The starting design is a 123-residue nanobody modelled against LolA, the outer membrane lipoprotein carrier protein of Treponema. Its CDR3 lays hydrophobic side chains across the target's strands and nearby loops, with CDR2 and several framework residues making contact alongside. All structures and effects on binding here are computed predictions, and none has been measured.

Target sequence: MKKNITTILFVLISSFCFSQNITTAGDFFSSVSDRYAQIQDYIVDMNITVGSSTQQATAMFKRPDKLRLDFKSPAEQCIVFNGNTLSIYLPQYRTILTQDVEQSNAGGSSLATPQGLSLIKRGYTIQYDATSAPQPLEEGSSENVIILLMNRKSATETFKTLRVMIYPDGKLIRRIEAIPVSGGKITFDFYNYRINAGVGSKNFVFDAPSTAKSFNDFLFVD

Starting nanobody: EVQLLESGGGEVQPGGSLRLSCAASGFTFSRSQMSWYRQAPGKQREWVSVIDFIGQTAYAESVKGRFTISRDNAKNTLYLQMSSLRAEDTAVYYCAKSTDVFIWFVSSDTVYWGQGTLVTVKP

Structure prediction before any mutation:
């Protein structure tokens, strides 16, 4: 009755928000997670920003969990996760860092992957940030995104909060703003996705100068 | 146990300079990411700057160009050189250590805090 009266009264405003089934933030995020679960591989341009500092990279993902970042800035810097070992080359310091990791501990750089989204789904509350409607990424932007706000469920989660900005049509992540337990906010930007580009497994073989210094187990010092 | 002891706070005029130190012990300082935070009266503690174990740095926008974080691994000491100080920089400054080692690769869920050192900028 009231819905029908509202519909009749709002014939002028036929596209209102109350009278339809609104996708919950959790259901929307599940649809994003489902999209990523179907991707075989992708290539994407990526910026990582902490405070006043930004690094630029091209990221490659291959199912189930392989990830490679090749940096333009700093040049020759790279990060490779081959499924078992995380390897980082820091050319400015001629340093290689390695860490054997369990698949479930892919770290912050892998948030926009099937494993990262699954971890978020389990470990974070998820709600719309102010509105469920698409909005500009930022003032003046021509890109529209849906923004999700996420708070950790447990003090054991790496990030206290996440704001995730998602292209509404393609359900691809455009930006993640992550507030860690320590340090400054980290912003991950993702541009120019190429989905199912045919990324070969050999891209995830780590290769760095033999003259570089190596530090193993760099995440578990002390 | 992790111990962090800040020093170097004090009273300074606007536009002045001050150098904070943090003496660290109980962990491998040379392999650790170190940070400065501050808490102004009546406000939440806020991040100021970070330096990772290889020397990469980042700064909050409010202090960029005025503050410089550095470390001396031989002395197990973290520094914050503050210049062009403003009234809004008045706060208790805290040294912090996390279990992270690298500023762009966060995996930490634990932070250790010092006792703090007071910086007062007076007109």
């Amino acid at each position: 009755m009231k819905k029908n009266i509202t519909t009749i009264l709002f014939v002028l405003i036929s596209s209102f928000c109350f009278s339809q089934n609104i996708t919950t933030a959790g259901d929307f995020f599940s649809s994003v997670s489902d999209r990523y679960a179907q991707i075989q591989d992708y290539i994407v341009d990526m910026n990582i920003t902490v405070g006043s500092s930004t690094q630029q990279a091209t990221a490659m993902f291959k199912r189930p969990d392989k990830l490679r970042l090749d940096f333009k800035s700093p040049a020759e810097q790279c990060i490779v996760f081959n499924g078992n070992t995380l390897s980082i080359y820091l050319p400015q310091y001629r340093t290689i860092l390695t860490q054997d990791v369990e698949q479930s501990n892919a770290g912050g750089s892998s948030l926009a992957t099937p494993q990262g989204l699954s971890l978020i789904k389990r470990g974070y509350t998820i709600q719309y940030d102010a509105t469920s409607a698409p909005q500009p990424l930022e003032e003046g932007s021509s890109e529209n995104v849906i923004i999700l706000l996420m708070n950790r469920k447990s003090a054991t989660e790496t990030f206290k909060t996440l704001r995730v900005m998602i292209y509404p049509d393609g359900k691809l992540i455009r930006r993640i703003e992550a507030i860690p337990v320590s340090g400054g906010k980290i912003t991950f930007d993702f541009y120019n996705y190429r989905i199912n580009a045919g990324v070969g497994s050999k891209n995830f073989v780590f290769d760095a100068p033999s003259t570089a210094k190596s530090f193993n187990d760099f995440l578990f010092v002390d | 146990e992790v111990q962090l002891l800040e020093s170097g706070g004090g009273e300074v005029q606007p536009g002045g300079s001050l150098r904070l130190s943090c003496a660290a012990s109980g962990f491998t300082f040379s392999r650790s990411q170190m940070s400065w935070y501050r808490q102004a009266p009546g406000k939440q503690r806020e991040w100021v700057s970070v330096i990772d174990f290889i020397g990469q740095t980042a700064y909050a926008e409010s202090v960029k160009g005025r503050f410089t974080i550095s470390r001396d691994n031989a002395k197990n000491t973290l520094y914050l050189q503050m210049s062009s100080l403003r009234a809004e920089d008045t706060a208790v400054y805290y040294c912090a250590k996390s279990t992270d080692v690298f500023i762009w690769f966060v995996s930490s869920d634990t932070v250790y805090w010092g006792q703090g050192t007071l910086v007062t900028v007076k007109p």

Numbering is sequential along each chain, and residues belong to the nanobody unless marked as the target's. Each step mutates the template, meaning the best design so far.

## Step 1: F105M/S108Y

In CDR3, F105 rests on target I79 and L86, while S108 grazes target T158 and V181. Does the F105M/S108Y variant gain or lose affinity?

It loses predicted affinity, so the template stays. The variant cannot be placed reliably on the target, leaving no contacts to explain the loss.

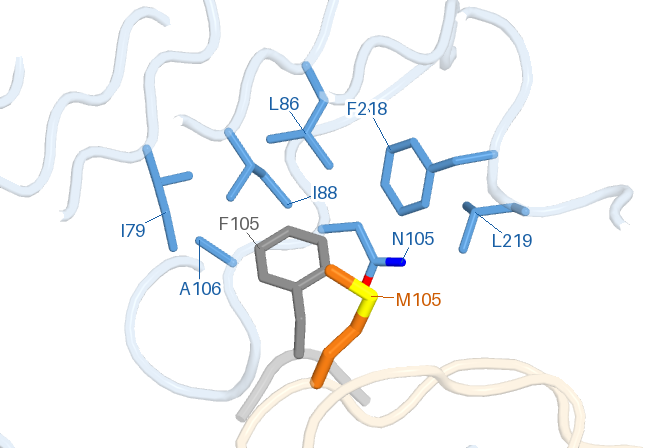
F105M near target I79, L86 and I88, with the old side chain gray, the new one orange and target residues blue. Throughout, dashed lines are the polar contacts of just the one model drawn; the text counts only contacts that most of the models share.

## Step 2: I54L/I103Y

I54 in CDR2 lies against target L90 and Y93, and I103 in CDR3 brushes target V50 and I186. Would I54L/I103Y be a gain or a loss for binding?

A predicted loss. No dependable pose emerges, so neither the reshaped side chain at 54 nor the larger one at 103 can be singled out.

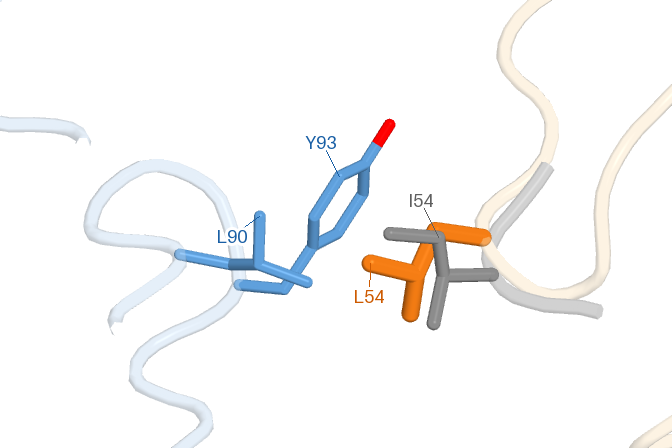
I54L beside target L90 and Y93.

## Step 3: G55Y/T99N

G55 in CDR2 just reaches target Y93, and T99 in CDR3 has no lasting contact. Does G55Y/T99N give better affinity than the template has?

Yes, far better predicted affinity, and this becomes the template. Y55 still only grazes target Y93, and N99 brushes target L219 and V221. Elsewhere, I54 gains a backbone hydrogen bond to target Y93, and V106 settles against target P180. The benefit may be indirect, coming from how the loops sit.

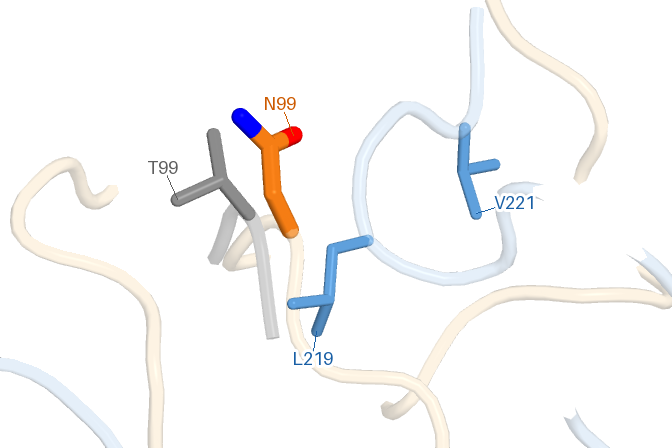
T99N beside target L219 and V221.

## Step 4: F105L/V111Q

F105 now contacts target L86, I88, A106, G107, F218 and L219, while V111 in CDR3 meets target S182. Would you keep F105L/V111Q or drop it?

Either way; predicted binding hardly shifts, and the template stays. L105 retains target A106, and Q111 retains target S182. V101 loses target F218, but D100 hydrogen-bonds to target S182, W104 reaches target F71 and S107 meets target F220, perhaps compensating for the missing ring.

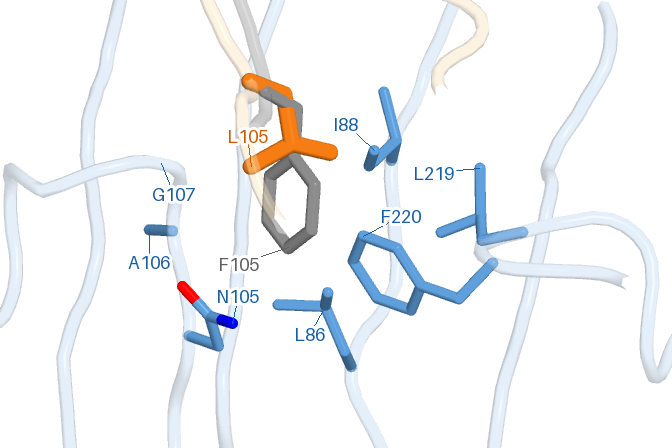
F105L near target L86, I88, A106 and L219.

## Step 5: F53Q/S107H

F53 in CDR2 leans on target L97, and S107 in CDR3 makes a backbone hydrogen bond to target T158. Does F53Q/S107H bind less well than the template?

Yes, less well in the prediction. Q53 has no stable contact, while H107 trades target T158 for packing against target L219 and a hydrogen bond to its backbone. Losing the aromatic contact at 53 may outweigh what histidine adds.

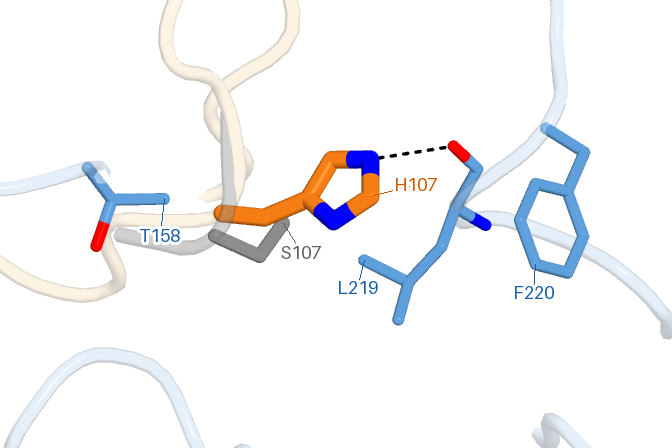
S107H with target T158, L219 and F220.

## Step 6: N99T/S108R

N99 lightly touches target L219 and V221, as S108 does target T158 and V181. What does N99T/S108R do to the interaction?

It greatly loosens the modelled interaction. T99 grazes target L219 and F220, R108 grazes target T158 and F220, and D109 leaves target T156 to hydrogen-bond with target S182. Since tyrosine at 108 also accompanied a loss, bulk may be unwelcome there, though undoing T99N could matter too.

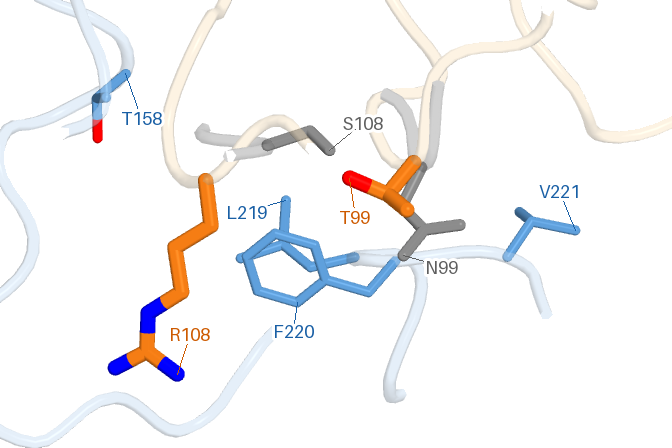
N99T/S108R with target T158, L219, F220 and V221.

## Step 7: Y55L/N99W

Y55 skims target Y93, and N99 skims target L219 and V221. Does Y55L/N99W gain or lose affinity?

It is predicted to lose affinity. L55 keeps a faint touch on target Y93, and W99 presses against target V221. These contacts do not explain the loss, but they show that added packing need not improve a design.

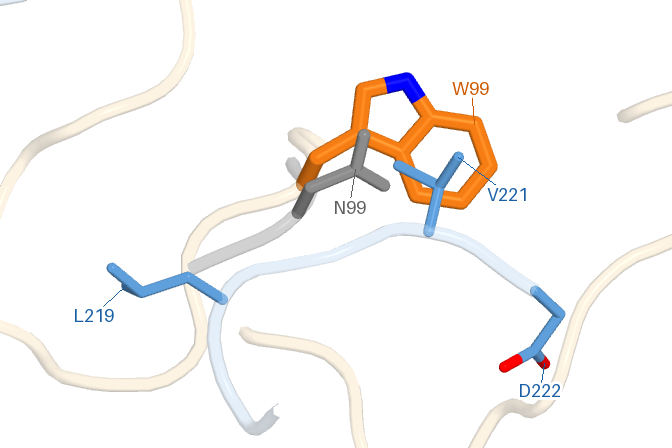
N99W near target L219, V221 and D222.

## Step 8: S32Y/I54V

S32 in CDR1 has no persistent contact. I54 sits against target L90 and Y93, with a backbone hydrogen bond to the latter. Would S32Y/I54V be a gain or a loss?

A predicted gain, and both mutations join the template. Y32 hydrogen-bonds to the backbone of target F220 and D222 and rests on the latter. V54 preserves isoleucine's contacts, and W104 gains a hydrogen bond to target Q55. Tyrosine's reach to the target's C-terminal tail is a plausible reason, although neither mutation is tested alone.

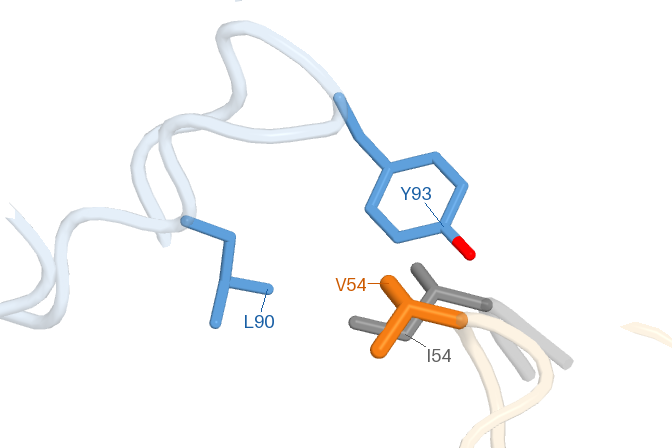
I54V beside target L90 and Y93.

## Step 9: S107Y/D109G

S107 now brushes target N105, T158 and L219, while D109 in CDR3 rests on target T156. Does S107Y/D109G improve on the template's affinity?

No, predicted affinity is poorer. Y107 lies against target L219 and F220 and makes a backbone hydrogen bond to target T158, but G109 gives up target T156 for glancing contacts. Glycine may make the loop too flexible, or position 107 may prefer a small residue.

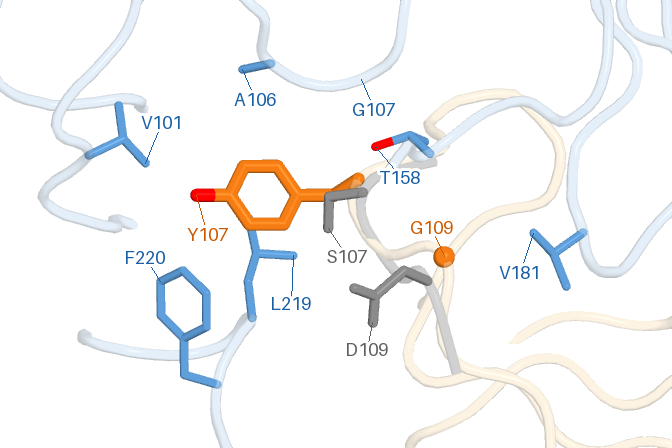
S107Y/D109G near target T158, V181, L219 and F220.

## Step 10: K97L/S107T

K97 in CDR3 formed a salt bridge with target D222 at the start but now has no regular partner. S107 skims target N105, T158 and L219. Would you keep K97L/S107T or drop it?

Drop it; predicted binding suffers. L97 also lacks a partner, and T107 makes a backbone hydrogen bond to target T158. The contacts offer no clear cause.

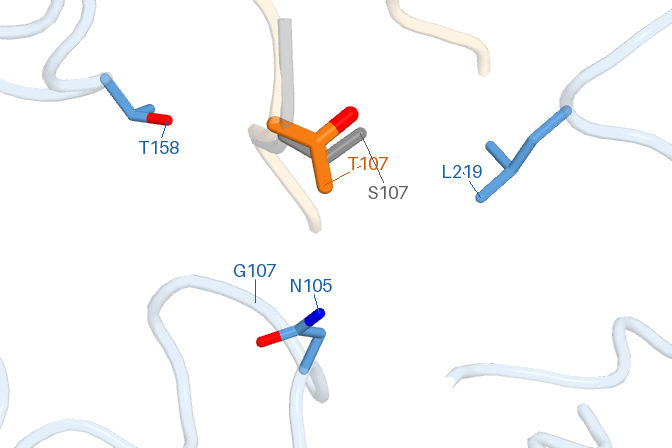
S107T near target N105, T158 and L219.

## Step 11: Q33F/W104Y

Q33 in CDR1 grazes target S182, while W104 in CDR3 lies against target Q55 and hydrogen-bonds to it. Does Q33F/W104Y bind less well than the template?

Yes, far less well by prediction, with no trustworthy pose. Tyrosine may fail to replace tryptophan's broad ring, or phenylalanine may crowd the target's S182 loop.

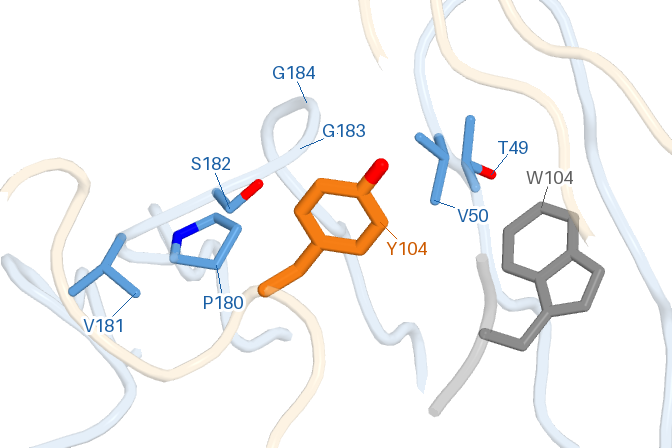
W104Y, laid onto the earlier design's pose, near target V50, P180, V181 and S182.

## Step 12: Y55W/F105E

Y55 brushes target Y93, and F105 nestles among target L86, I88, A106, G107 and L219. What does Y55W/F105E do to the interaction?

It sharply loosens the predicted interaction, and the variant's placement is uncertain. Burying a charged glutamate in this nonpolar patch is probably costly, though tryptophan at 55 may contribute.

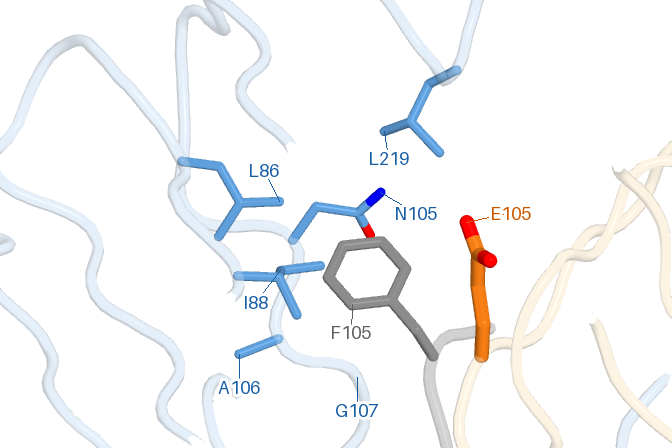
F105E near target L86, I88, A106 and L219.

## Step 13: S98L/V106W

In CDR3, S98 just reaches target S182, and V106 fits against target F159, P180 and I186. Does S98L/V106W gain or lose affinity?

It loses a great deal of predicted affinity. L98 still grazes target S182, while W106 keeps target F159 and I186 but loses target P180. Y37 and W47 lose their contacts with target G183, and Y32 its hydrogen bond to target D222. The extra bulk seems to shift the surrounding interface.

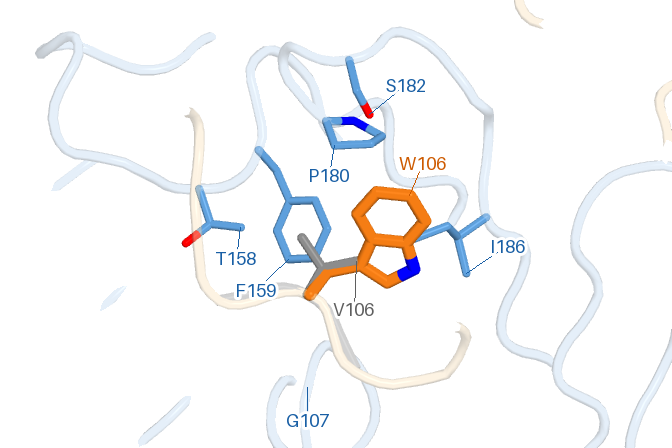
V106W among target F159, P180 and I186.

## Step 14: S35H/F105L

S35 in CDR1 skims target S182 and G183, and F105 contacts target L86, I88, A106, G107 and L219. Would S35H/F105L be a gain or a loss?

A predicted gain, making this the template. H35 touches the same residues as lightly as serine, L105 keeps only target A106, and W104 loses its hydrogen bond to target Q55, so the contacts do not explain the gain. F105L with V111Q was neutral in step 4, which suggests that the partner mutation or the changed template matters.

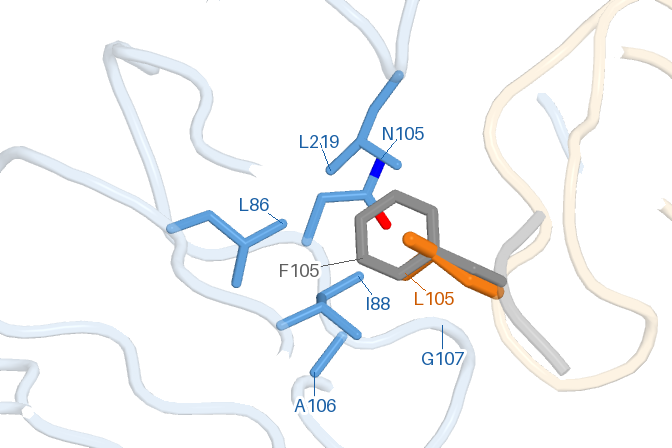
F105L near target L86, I88, A106 and G107.

## Step 15: R31L/L105H

R31 in CDR1 hydrogen-bonds to the backbone of target D217 and F218 and lies against the latter. L105 rests on target A106. Does R31L/L105H give better affinity than the template has?

No, much poorer predicted affinity. L31 merely grazes target F218. H105 adds contacts with target G107 and L219, including a hydrogen bond to the glycine's backbone, but Y59 loses its backbone pairing with target S52. Leucine cannot replace arginine's hydrogen bonds, and histidine may be too polar for its site.

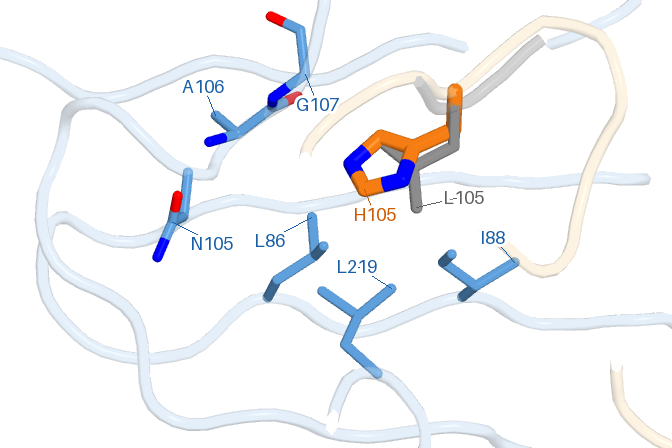
L105H near target A106, G107 and L219.

## Step 16: R31M/D109I

R31 holds the backbone of target D217 and F218, and D109 sits against target T156. Would you keep R31M/D109I or drop it?

Drop it; predicted binding suffers badly. M31 only brushes target F218. I109 spreads over target T156, T158 and V181, yet W104 loses target F71 and V106 loses target I186. Both replacements of R31 accompany large losses, suggesting that its hydrogen bonds matter, although neither comes alone.

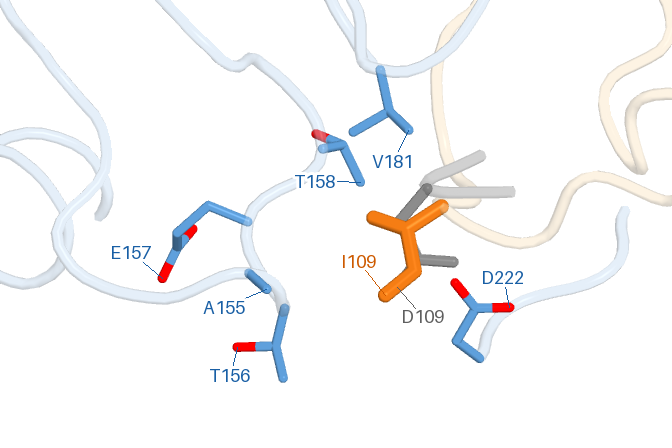
D109I near target T156, T158 and V181.

## What this target wants

The best design comes from step 14 and carries S32Y/S35H/I54V/G55Y/T99N/F105L. Its predicted binding is far better than the starting design's, and its interface is modelled with confidence.

Final nanobody: EVQLLESGGGEVQPGGSLRLSCAASGFTFSRYQMHWYRQAPGKQREWVSVIDFVYQTAYAESVKGRFTISRDNAKNTLYLQMSSLRAEDTAVYYCAKSNDVFIWLVSSDTVYWGQGTLVTVKP

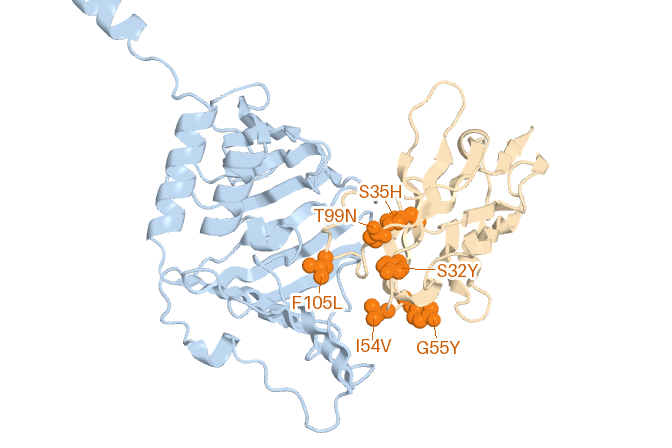
The whole final complex, with the target pale blue, the binder pale orange and side chains that differ from the start as orange spheres.

The predictions favor a hydrophobic CDR3 core: aromatic F102 on target I88, L90 and L97, broad W104 among target I48, Q55, F71, I79 and I88, and compact V106 against target F159 and I186. Position 105 accepts leucine or phenylalanine. In CDR2, nonpolar F53 and V54 cover target L90, F218 and Y93.

Around that core, they favor hydrogen bonds to the target's loop backbone, from R31 to target D217 and F218, Y37 to target G183, and Y59 to target S52. Framework W47 adds aromatic packing across target V50, G51, G183 and G184. Y55/N99, Y32/V54 and H35/L105 are supported as pairs.

The predictions argue against nonpolar replacements for R31, polar or charged residues at 53 and 105, added bulk at 106 through 108, and replacing W104 or D109. Each warning rests on paired mutations and remains an inference. New contacts at a mutated site often accompany poorer predicted binding, so judge a mutation by what the whole interface keeps.